# Nanobody variants against a flagellar FlbD family protein

Target, a bacterial flagellar FlbD family protein: MIKVTRLNGEGFYVNSDLIEFIEETPDTVLSLTTSKKIVVKEDVAEIIRRIIDFRRLIAQGPRREGGESGQEAEAGDLADH

Starting nanobody (VHH): QVQLQESGGGLVQAGGSLRLSCAASGRILFILDMGWFRQAPGKEREFVATINFLDDATYYTDSVKGRFTISRDNAKNTVYLQMNSLKPDDTAVYYCAAELIERRGRIVYLDRYYWGQGTQVTVSS

This is the structural model for those sequences.
Amino acid sequence: MIKVTRLNGEGFYVNSDLIEFIEETPDTVLSLTTSKKIVVKEDVAEIIRRIIDFRRLIAQGPRREGGESGQEAEAGDLADH
Amino acid sequence: QVQLQESGGGLVQAGGSLRLSCAASGRILFILDMGWFRQAPGKEREFVATINFLDDATYYTDSVKGRFTISRDNAKNTVYLQMNSLKPDDTAVYYCAAELIERRGRIVYLDRYYWGQGTQVTVSS
């Protein structure tokens, strides 16, 4: 989840995994996988930074403590989009 | 548009080494993951190694652990696969793959997936 701001100043959280692409117009438009569009005040660079920061946070979870020799990625997980 | 270009493949004797490179080009805002898959004749494409660009975590399939090392050059959007102690069973076409954030004009795509065209690795006994 990342925090974003509607044009009216109202803050809300969006699940960044649902964002398919971002349009850069006079405004920033988040296009969701559900075909919904959300207009936000933040510019594209700030949205990308928040998405990356969130993904870094969850990547540092308990599995980094769980042992190095047991980690492997399955081909199906990397190949599925 | 993004392209992945592999290099470094070739013919090598068993016990030898090769270093593969994969360079990503295009309007890339951020690479999330890069890695290597391989496909031997008559077999399905299989995972070899990947590196997560968020935390530099690396993952390997069991058959290459201790022999192959994946690394990256952050400044060049490039990943490397150092392949040591090569065996005939390592003979395959090696494909680079990447998950990335791409700008295409006014549109930024958050989860784009790309494959390279492959580079042949042949290990003779």

Residues are numbered sequentially along each chain, without an antibody scheme. The site on the target had three parts: a strand from E20 to E24, preceded by I19; a helical surface carrying V44, I48, I51, I52, R55 and R56; and a C-terminal stretch from Q71 onward. The binder's CDR3 lay along the strand and reached the helical surface, which CDR1 and CDR2 also met. Framework, CDR2 and CDR3 residues touched the C-terminal stretch.

All structures here were predicted, and all outcomes were computed from their interfaces rather than measured. Each step was compared with the parent, meaning the best design up to that point.

## 1. L32→W

L32→W in CDR1 made the modelled interaction much stronger. Leucine had rested against target R55 alone, whereas tryptophan also covered I51 and I52. The large indole probably filled hydrophobic surface that leucine could not reach. The binder shifted, bringing its F37 and W115 against target H81 and moving I101 off target I52. This variant became the parent.

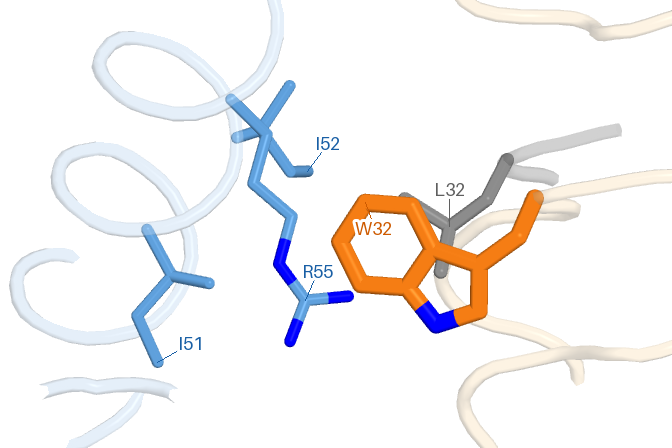
L32→W beside target I51, I52 and R55, with the old side chain gray, the new one orange and target residues blue. Dashes in these pictures mark polar contacts in a single prediction; a bond that most other predictions lack is treated as absent in the text.

## 2. V108→T

With V108→T in CDR3, the modelled interaction became far weaker. Valine had made a backbone hydrogen bond with target I22 and set its side chain against V44; the variant could not be placed reliably. Threonine has nearly the same shape but replaces a methyl with a hydroxyl, so the likely cost was burying a polar group against a nonpolar surface.

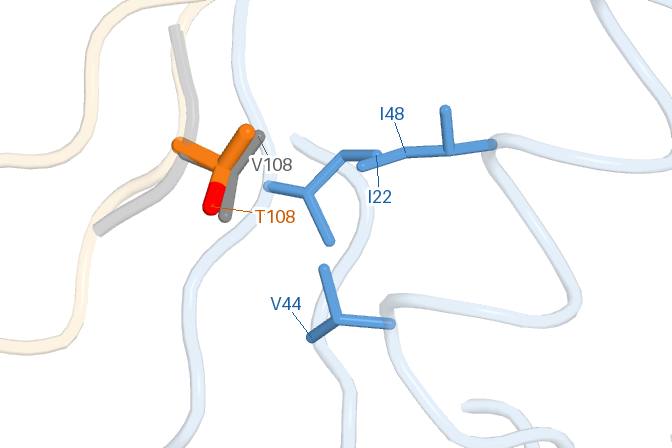
V108→T with target I22, V44 and I48.

## 3. W32→Y + E99→R + R106→S

W32→Y + E99→R + R106→S left the predicted strength about level, and the parent was kept. Tyrosine gave up target I51 and I52 but hydrogen-bonded to R55, while the binder's R99 brought a like charge near that arginine. S106 preserved the backbone hydrogen bond to target E24, a bond that needs no particular side chain. Gains and losses may have cancelled.

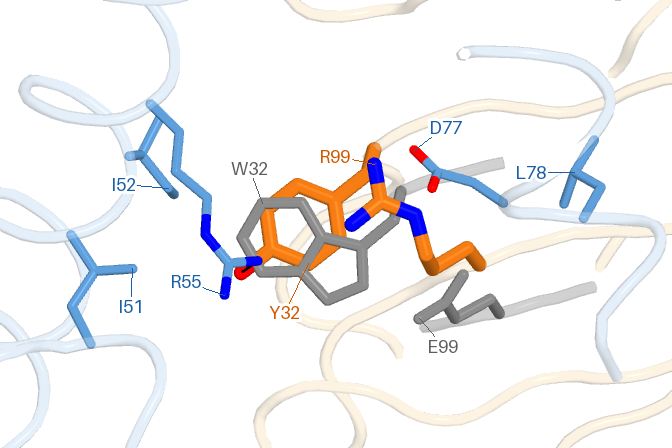
W32→Y and E99→R among target I51, I52, R55, D77 and L78.

## 4. F30→H + L110→K

F30→H + L110→K weakened the modelled interaction severely. In the parent, F30 lay against target I52, and L110 nestled among target I19, I22 and I51. No dependable binding geometry emerged for the variant. A charge in that hydrophobic cluster is a plausible cause, although the histidine may have contributed.

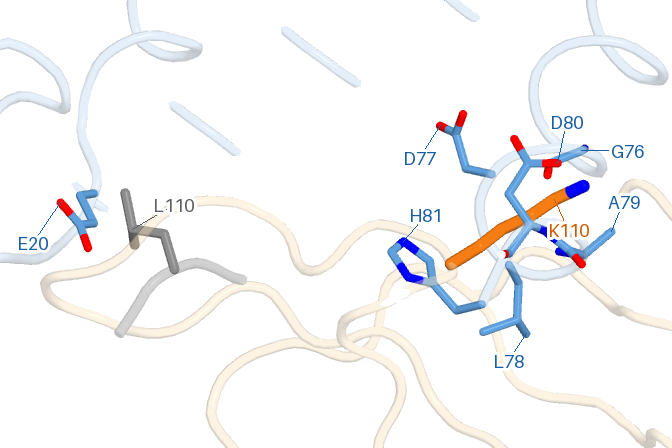
L110→K, overlaid on the parent's pose, with target E20 and G76 to H81.

## 5. R103→H + R106→Y + I107→Y

The modelled interaction was much weaker after R103→H + R106→Y + I107→Y. R103 had formed a salt bridge with target E24, R106 had bonded to that residue's backbone, and I107 had leaned on target F21. The variant's placement was uncertain, so lost charge pairing could not be distinguished from crowding by the new rings.

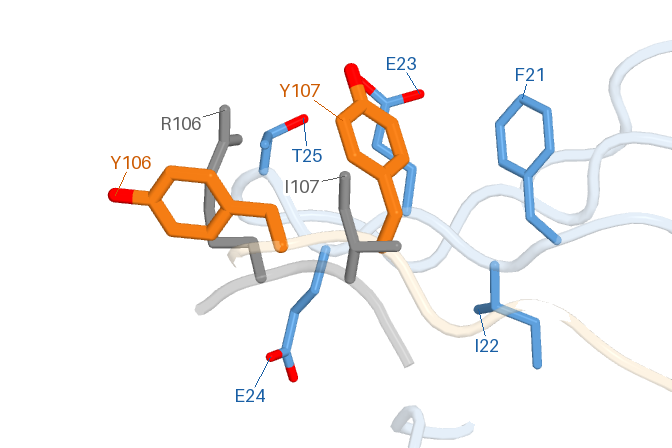
R106→Y and I107→Y along target F21 to T25.

## 6. W32→L + D33→A + Y113→N

W32→L + D33→A + Y113→N caused a large drop in predicted strength. Leucine lost target I51 and only grazed I52 and R55, while alanine gave up D33's contact with target L78. Binder position 113 had no consistent partner before or after. The result mirrored step 1, suggesting that removing the tryptophan explained much of the loss.

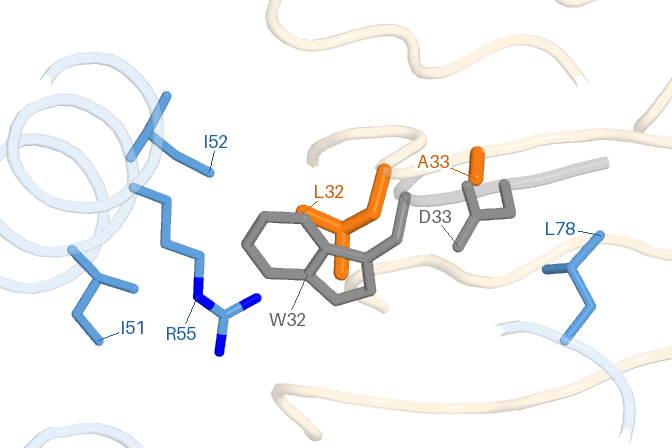
W32→L and D33→A with target I51, I52, R55 and L78.

## 7. F30→L

F30→L gave a weaker modelled interaction. Both side chains touched target I52, though the binder settled differently. The contacts alone do not explain the loss; the aromatic ring may have covered the helix more fully.

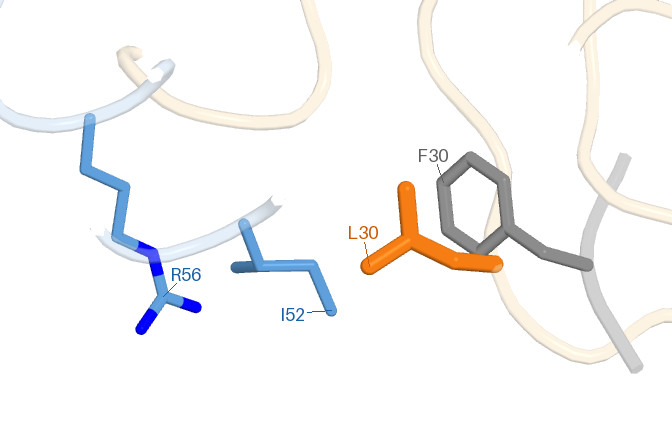
F30→L near target I52 and R56.

## 8. Y109→R + L110→Y

After Y109→R + L110→Y, the modelled interaction was far weaker. The parent's Y109 had rested on target F21, with L110 among target I19, I22 and I51. The variant found no trustworthy arrangement. Tyrosine may fit the leucine's niche poorly, but this pair could not separate the two effects.

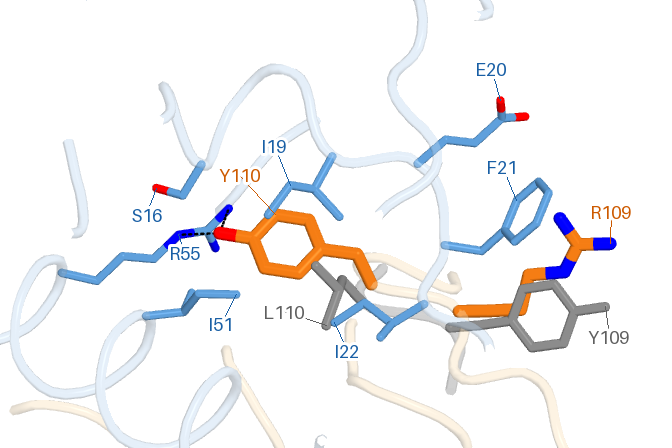
Y109→R and L110→Y with target I19 to I22, I51 and R55.

## 9. Y113→F

Y113→F made essentially no difference to the modelled interaction and was not carried forward. Phenylalanine reached target L78 and H81, where tyrosine had held no lasting contact. Extra contact near the target's C-terminus apparently counted for little here.

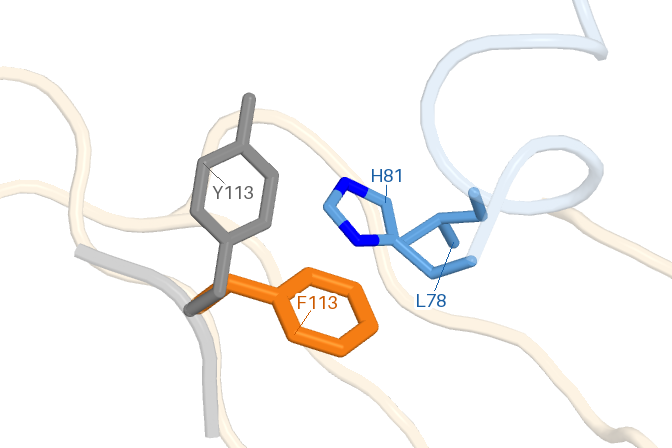
Y113→F beside target L78 and H81.

## 10. A98→L + R103→Q + Y109→R

A98→L + R103→Q + Y109→R weakened the modelled interaction. Glutamine reduced the salt bridge with target E24 to a hydrogen bond, and L98 lost alanine's faint touch on target L78. R109 stayed against target F21 and paired with E20, while the binder's D111 paired with target R55. However, the shifted binder withdrew I101 from target I48 and V108 from target V44. The new salt bridges seemingly could not offset the losses.

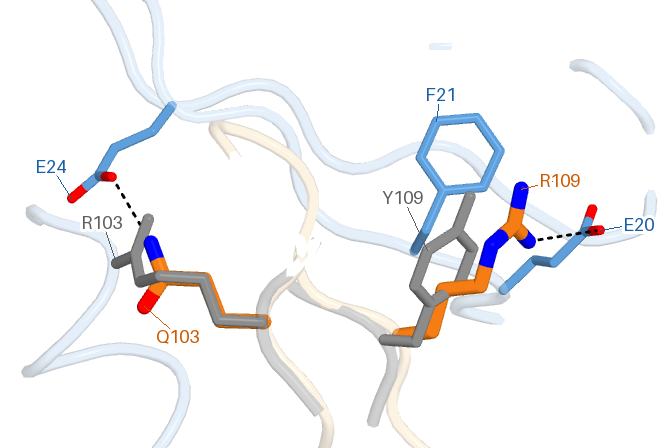
Y109→R and R103→Q with target E20, F21 and E24, the parent overlaid on the new pose.

## 11. L54→I

The modelled interaction got weaker with L54→I in CDR2. Isoleucine still lay against target R55 and R56, but the backbone hydrogen bond to R56 disappeared, as did the contacts of binder F37 and W115 with target H81. Branching closer to the backbone may have disturbed the local geometry.

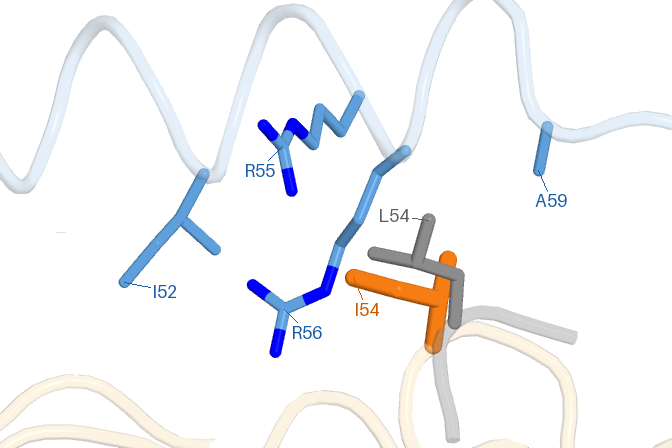
L54→I with target I52, R55, R56 and A59.

## 12. G35→W + R103→Y + Y109→F

G35→W + R103→Y + Y109→F sharply reduced the predicted strength. Glycine had just brushed target L78, R103 had paired with target E24, and Y109 had touched target F21. The resulting complex was too uncertain to interpret. Added bulk at 35 and lost charge at 103 were both possible causes.

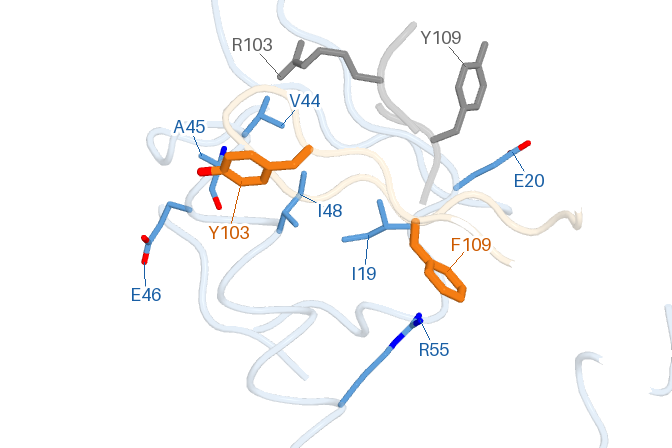
R103→Y and Y109→F, overlaid on the parent's pose, with target residues including I19, E20, V44 and I48.

## 13. N52→L + L110→Y + Y113→T

A much weaker modelled interaction followed N52→L + L110→Y + Y113→T. Y110 kept target I19 and I51 and gained hydrogen bonds with R55 and the E20 backbone, but lost I22. The binder moved, and its W32 left target I52. Binder positions 52 and 113 lacked stable contacts in either form. The added polar bonds may have been poor compensation for disturbed hydrophobic packing.

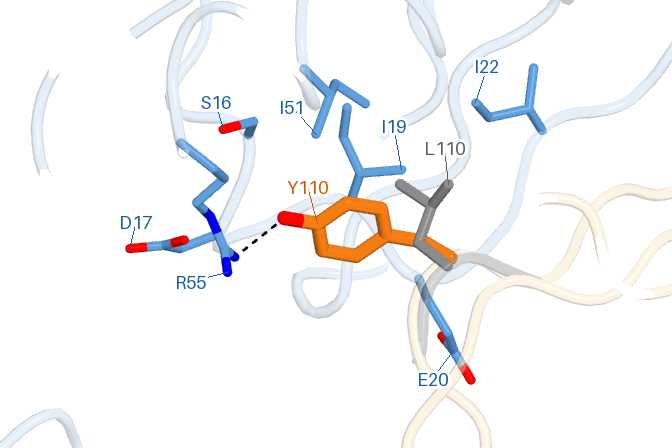
L110→Y with target I19, E20, I22, I51 and R55.

## 14. L54→W + Y113→S

With L54→W + Y113→S, the modelled interaction held roughly steady, and the parent stayed. Tryptophan retained leucine's contacts with target R55 and R56, including the backbone hydrogen bond, while S113 remained unengaged. Binder F37 and W115 lost target H81, as in step 11, which hints that the hydrogen bond was the more important loss there.

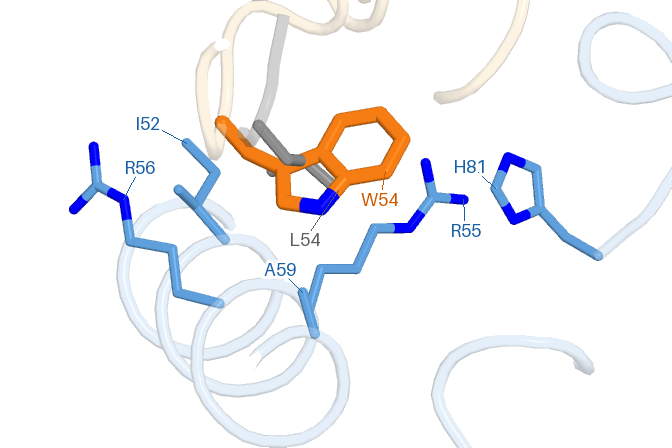
L54→W with target I52, R55, R56, A59 and H81.

## 15. A98→S + I101→L + L110→Y

A98→S + I101→L + L110→Y left the modelled interaction weaker. Y110 hydrogen-bonded to target D17, R55 and the E20 backbone, yet again lost I22. L101 only skimmed target I48, S98 had no regular partner, and binder V108 slid from target V44 to I48. As in step 13, extra hydrogen bonds accompanied a seemingly poorer hydrophobic fit.

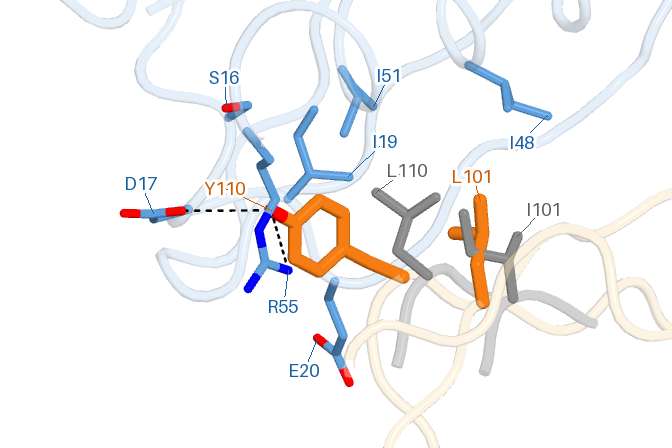
L110→Y and I101→L with target D17, I19, E20, I48, I51 and R55.

## 16. R106→N + V108→T + L110→H

Predicted strength fell steeply with R106→N + V108→T + L110→H. The original residues had held the target strand through backbone bonds to E24 and I22 and nonpolar contacts with I19, I22, V44 and I51. The variant had no reliable placement. V108→T had done similar damage alone, so little could be learned about the other mutations.

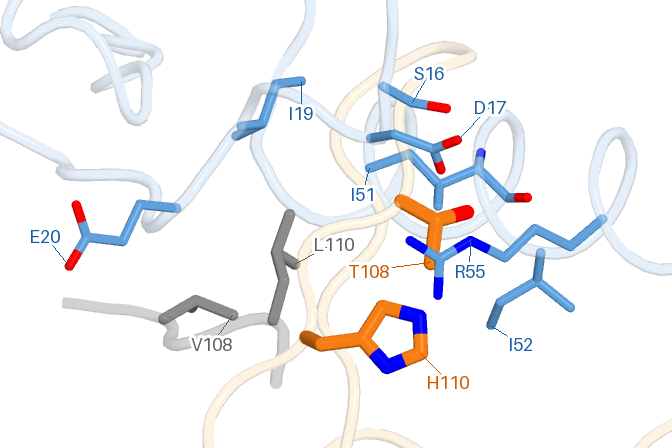
L110→H and V108→T, overlaid on the parent's pose, with target residues including I19, E20, I51 and R55.

## 17. L29→I + G35→K

L29→I + G35→K strengthened the modelled interaction, and both were carried into the new parent. Isoleucine settled against target I48, which leucine had scarcely reached. Lysine made no persistent contact where glycine had brushed target L78. As the binder shifted, its D111 formed a salt bridge with target R55, I101 left target I48, and F37 and W115 left target H81. Better packing at 29 is a reasonable explanation, but neither mutation was tested alone.

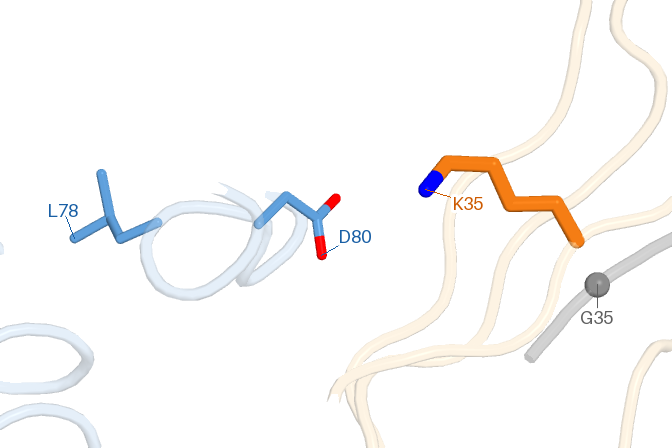
G35→K near target L78 and D80.

## 18. E99→K + I107→R + R112→V

The modelled interaction grew stronger with E99→K + I107→R + R112→V, and all three were kept. R107 preserved isoleucine's contact with target F21 and added a salt bridge to E23, plausibly because arginine combines a long nonpolar stem with a charged tip. Binder K35 also gained target A75. Position 112 stayed unengaged, while K99 placed a like charge near target R55. The salt bridge may have driven the gain, though it was not isolated.

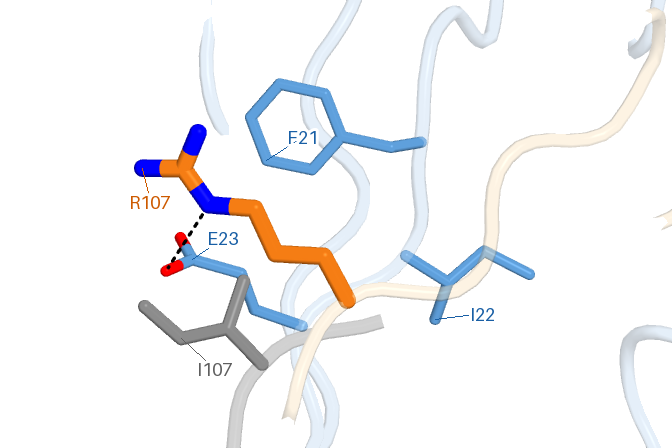
I107→R beside target F21, I22 and E23.

## The best design

The variant from step 18 ranked highest, with a far stronger modelled interaction than the start and a confidently predicted interface. It carried L29→I + L32→W + G35→K + E99→K + I107→R + R112→V.

Final sequence: QVQLQESGGGLVQAGGSLRLSCAASGRIIFIWDMKWFRQAPGKEREFVATINFLDDATYYTDSVKGRFTISRDNAKNTVYLQMNSLKPDDTAVYYCAAKLIERRGRRVYLDVYYWGQGTQVTVSS

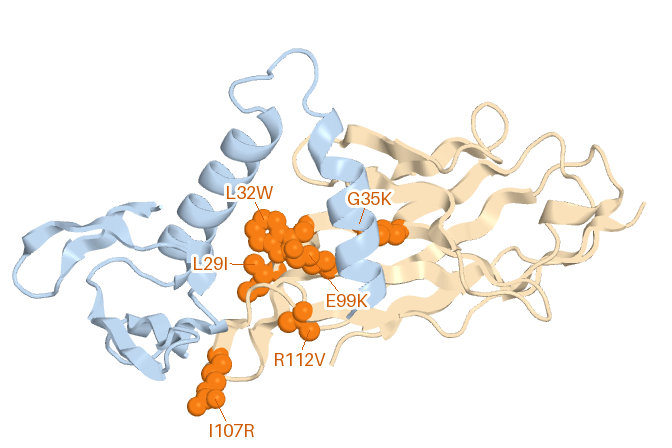
The final complex, with the target pale blue, the binder pale orange and side chains that differ from the start as orange spheres.

## What this target wants from a binder

On the target's helical surface, the predictions favor broad hydrophobic coverage. Single mutations support tryptophan over leucine at binder position 32, spanning target I51, I52 and R55, and phenylalanine over leucine at 30. Isoleucine at 29 has less direct support. At 54, leucine or tryptophan preserved the backbone bond to target R56, whereas isoleucine did not.

Along the target strand, they favor a CDR3 with backbone bonds from 106 and 108, anchored by aliphatic V108 and L110. Arginines at 103 and 107 complement target E24 and E23, and Y109 sits against target F21.

They disfavor a hydroxyl at 108 and, probably, polar or aromatic replacements at 110. Every variant altering binder R103, Y109 or L110 was predicted to be weaker, although each carried other mutations too. Contacts with target H81 appeared dispensable, and extra polar bonds were a poor trade when the central hydrophobic packing suffered.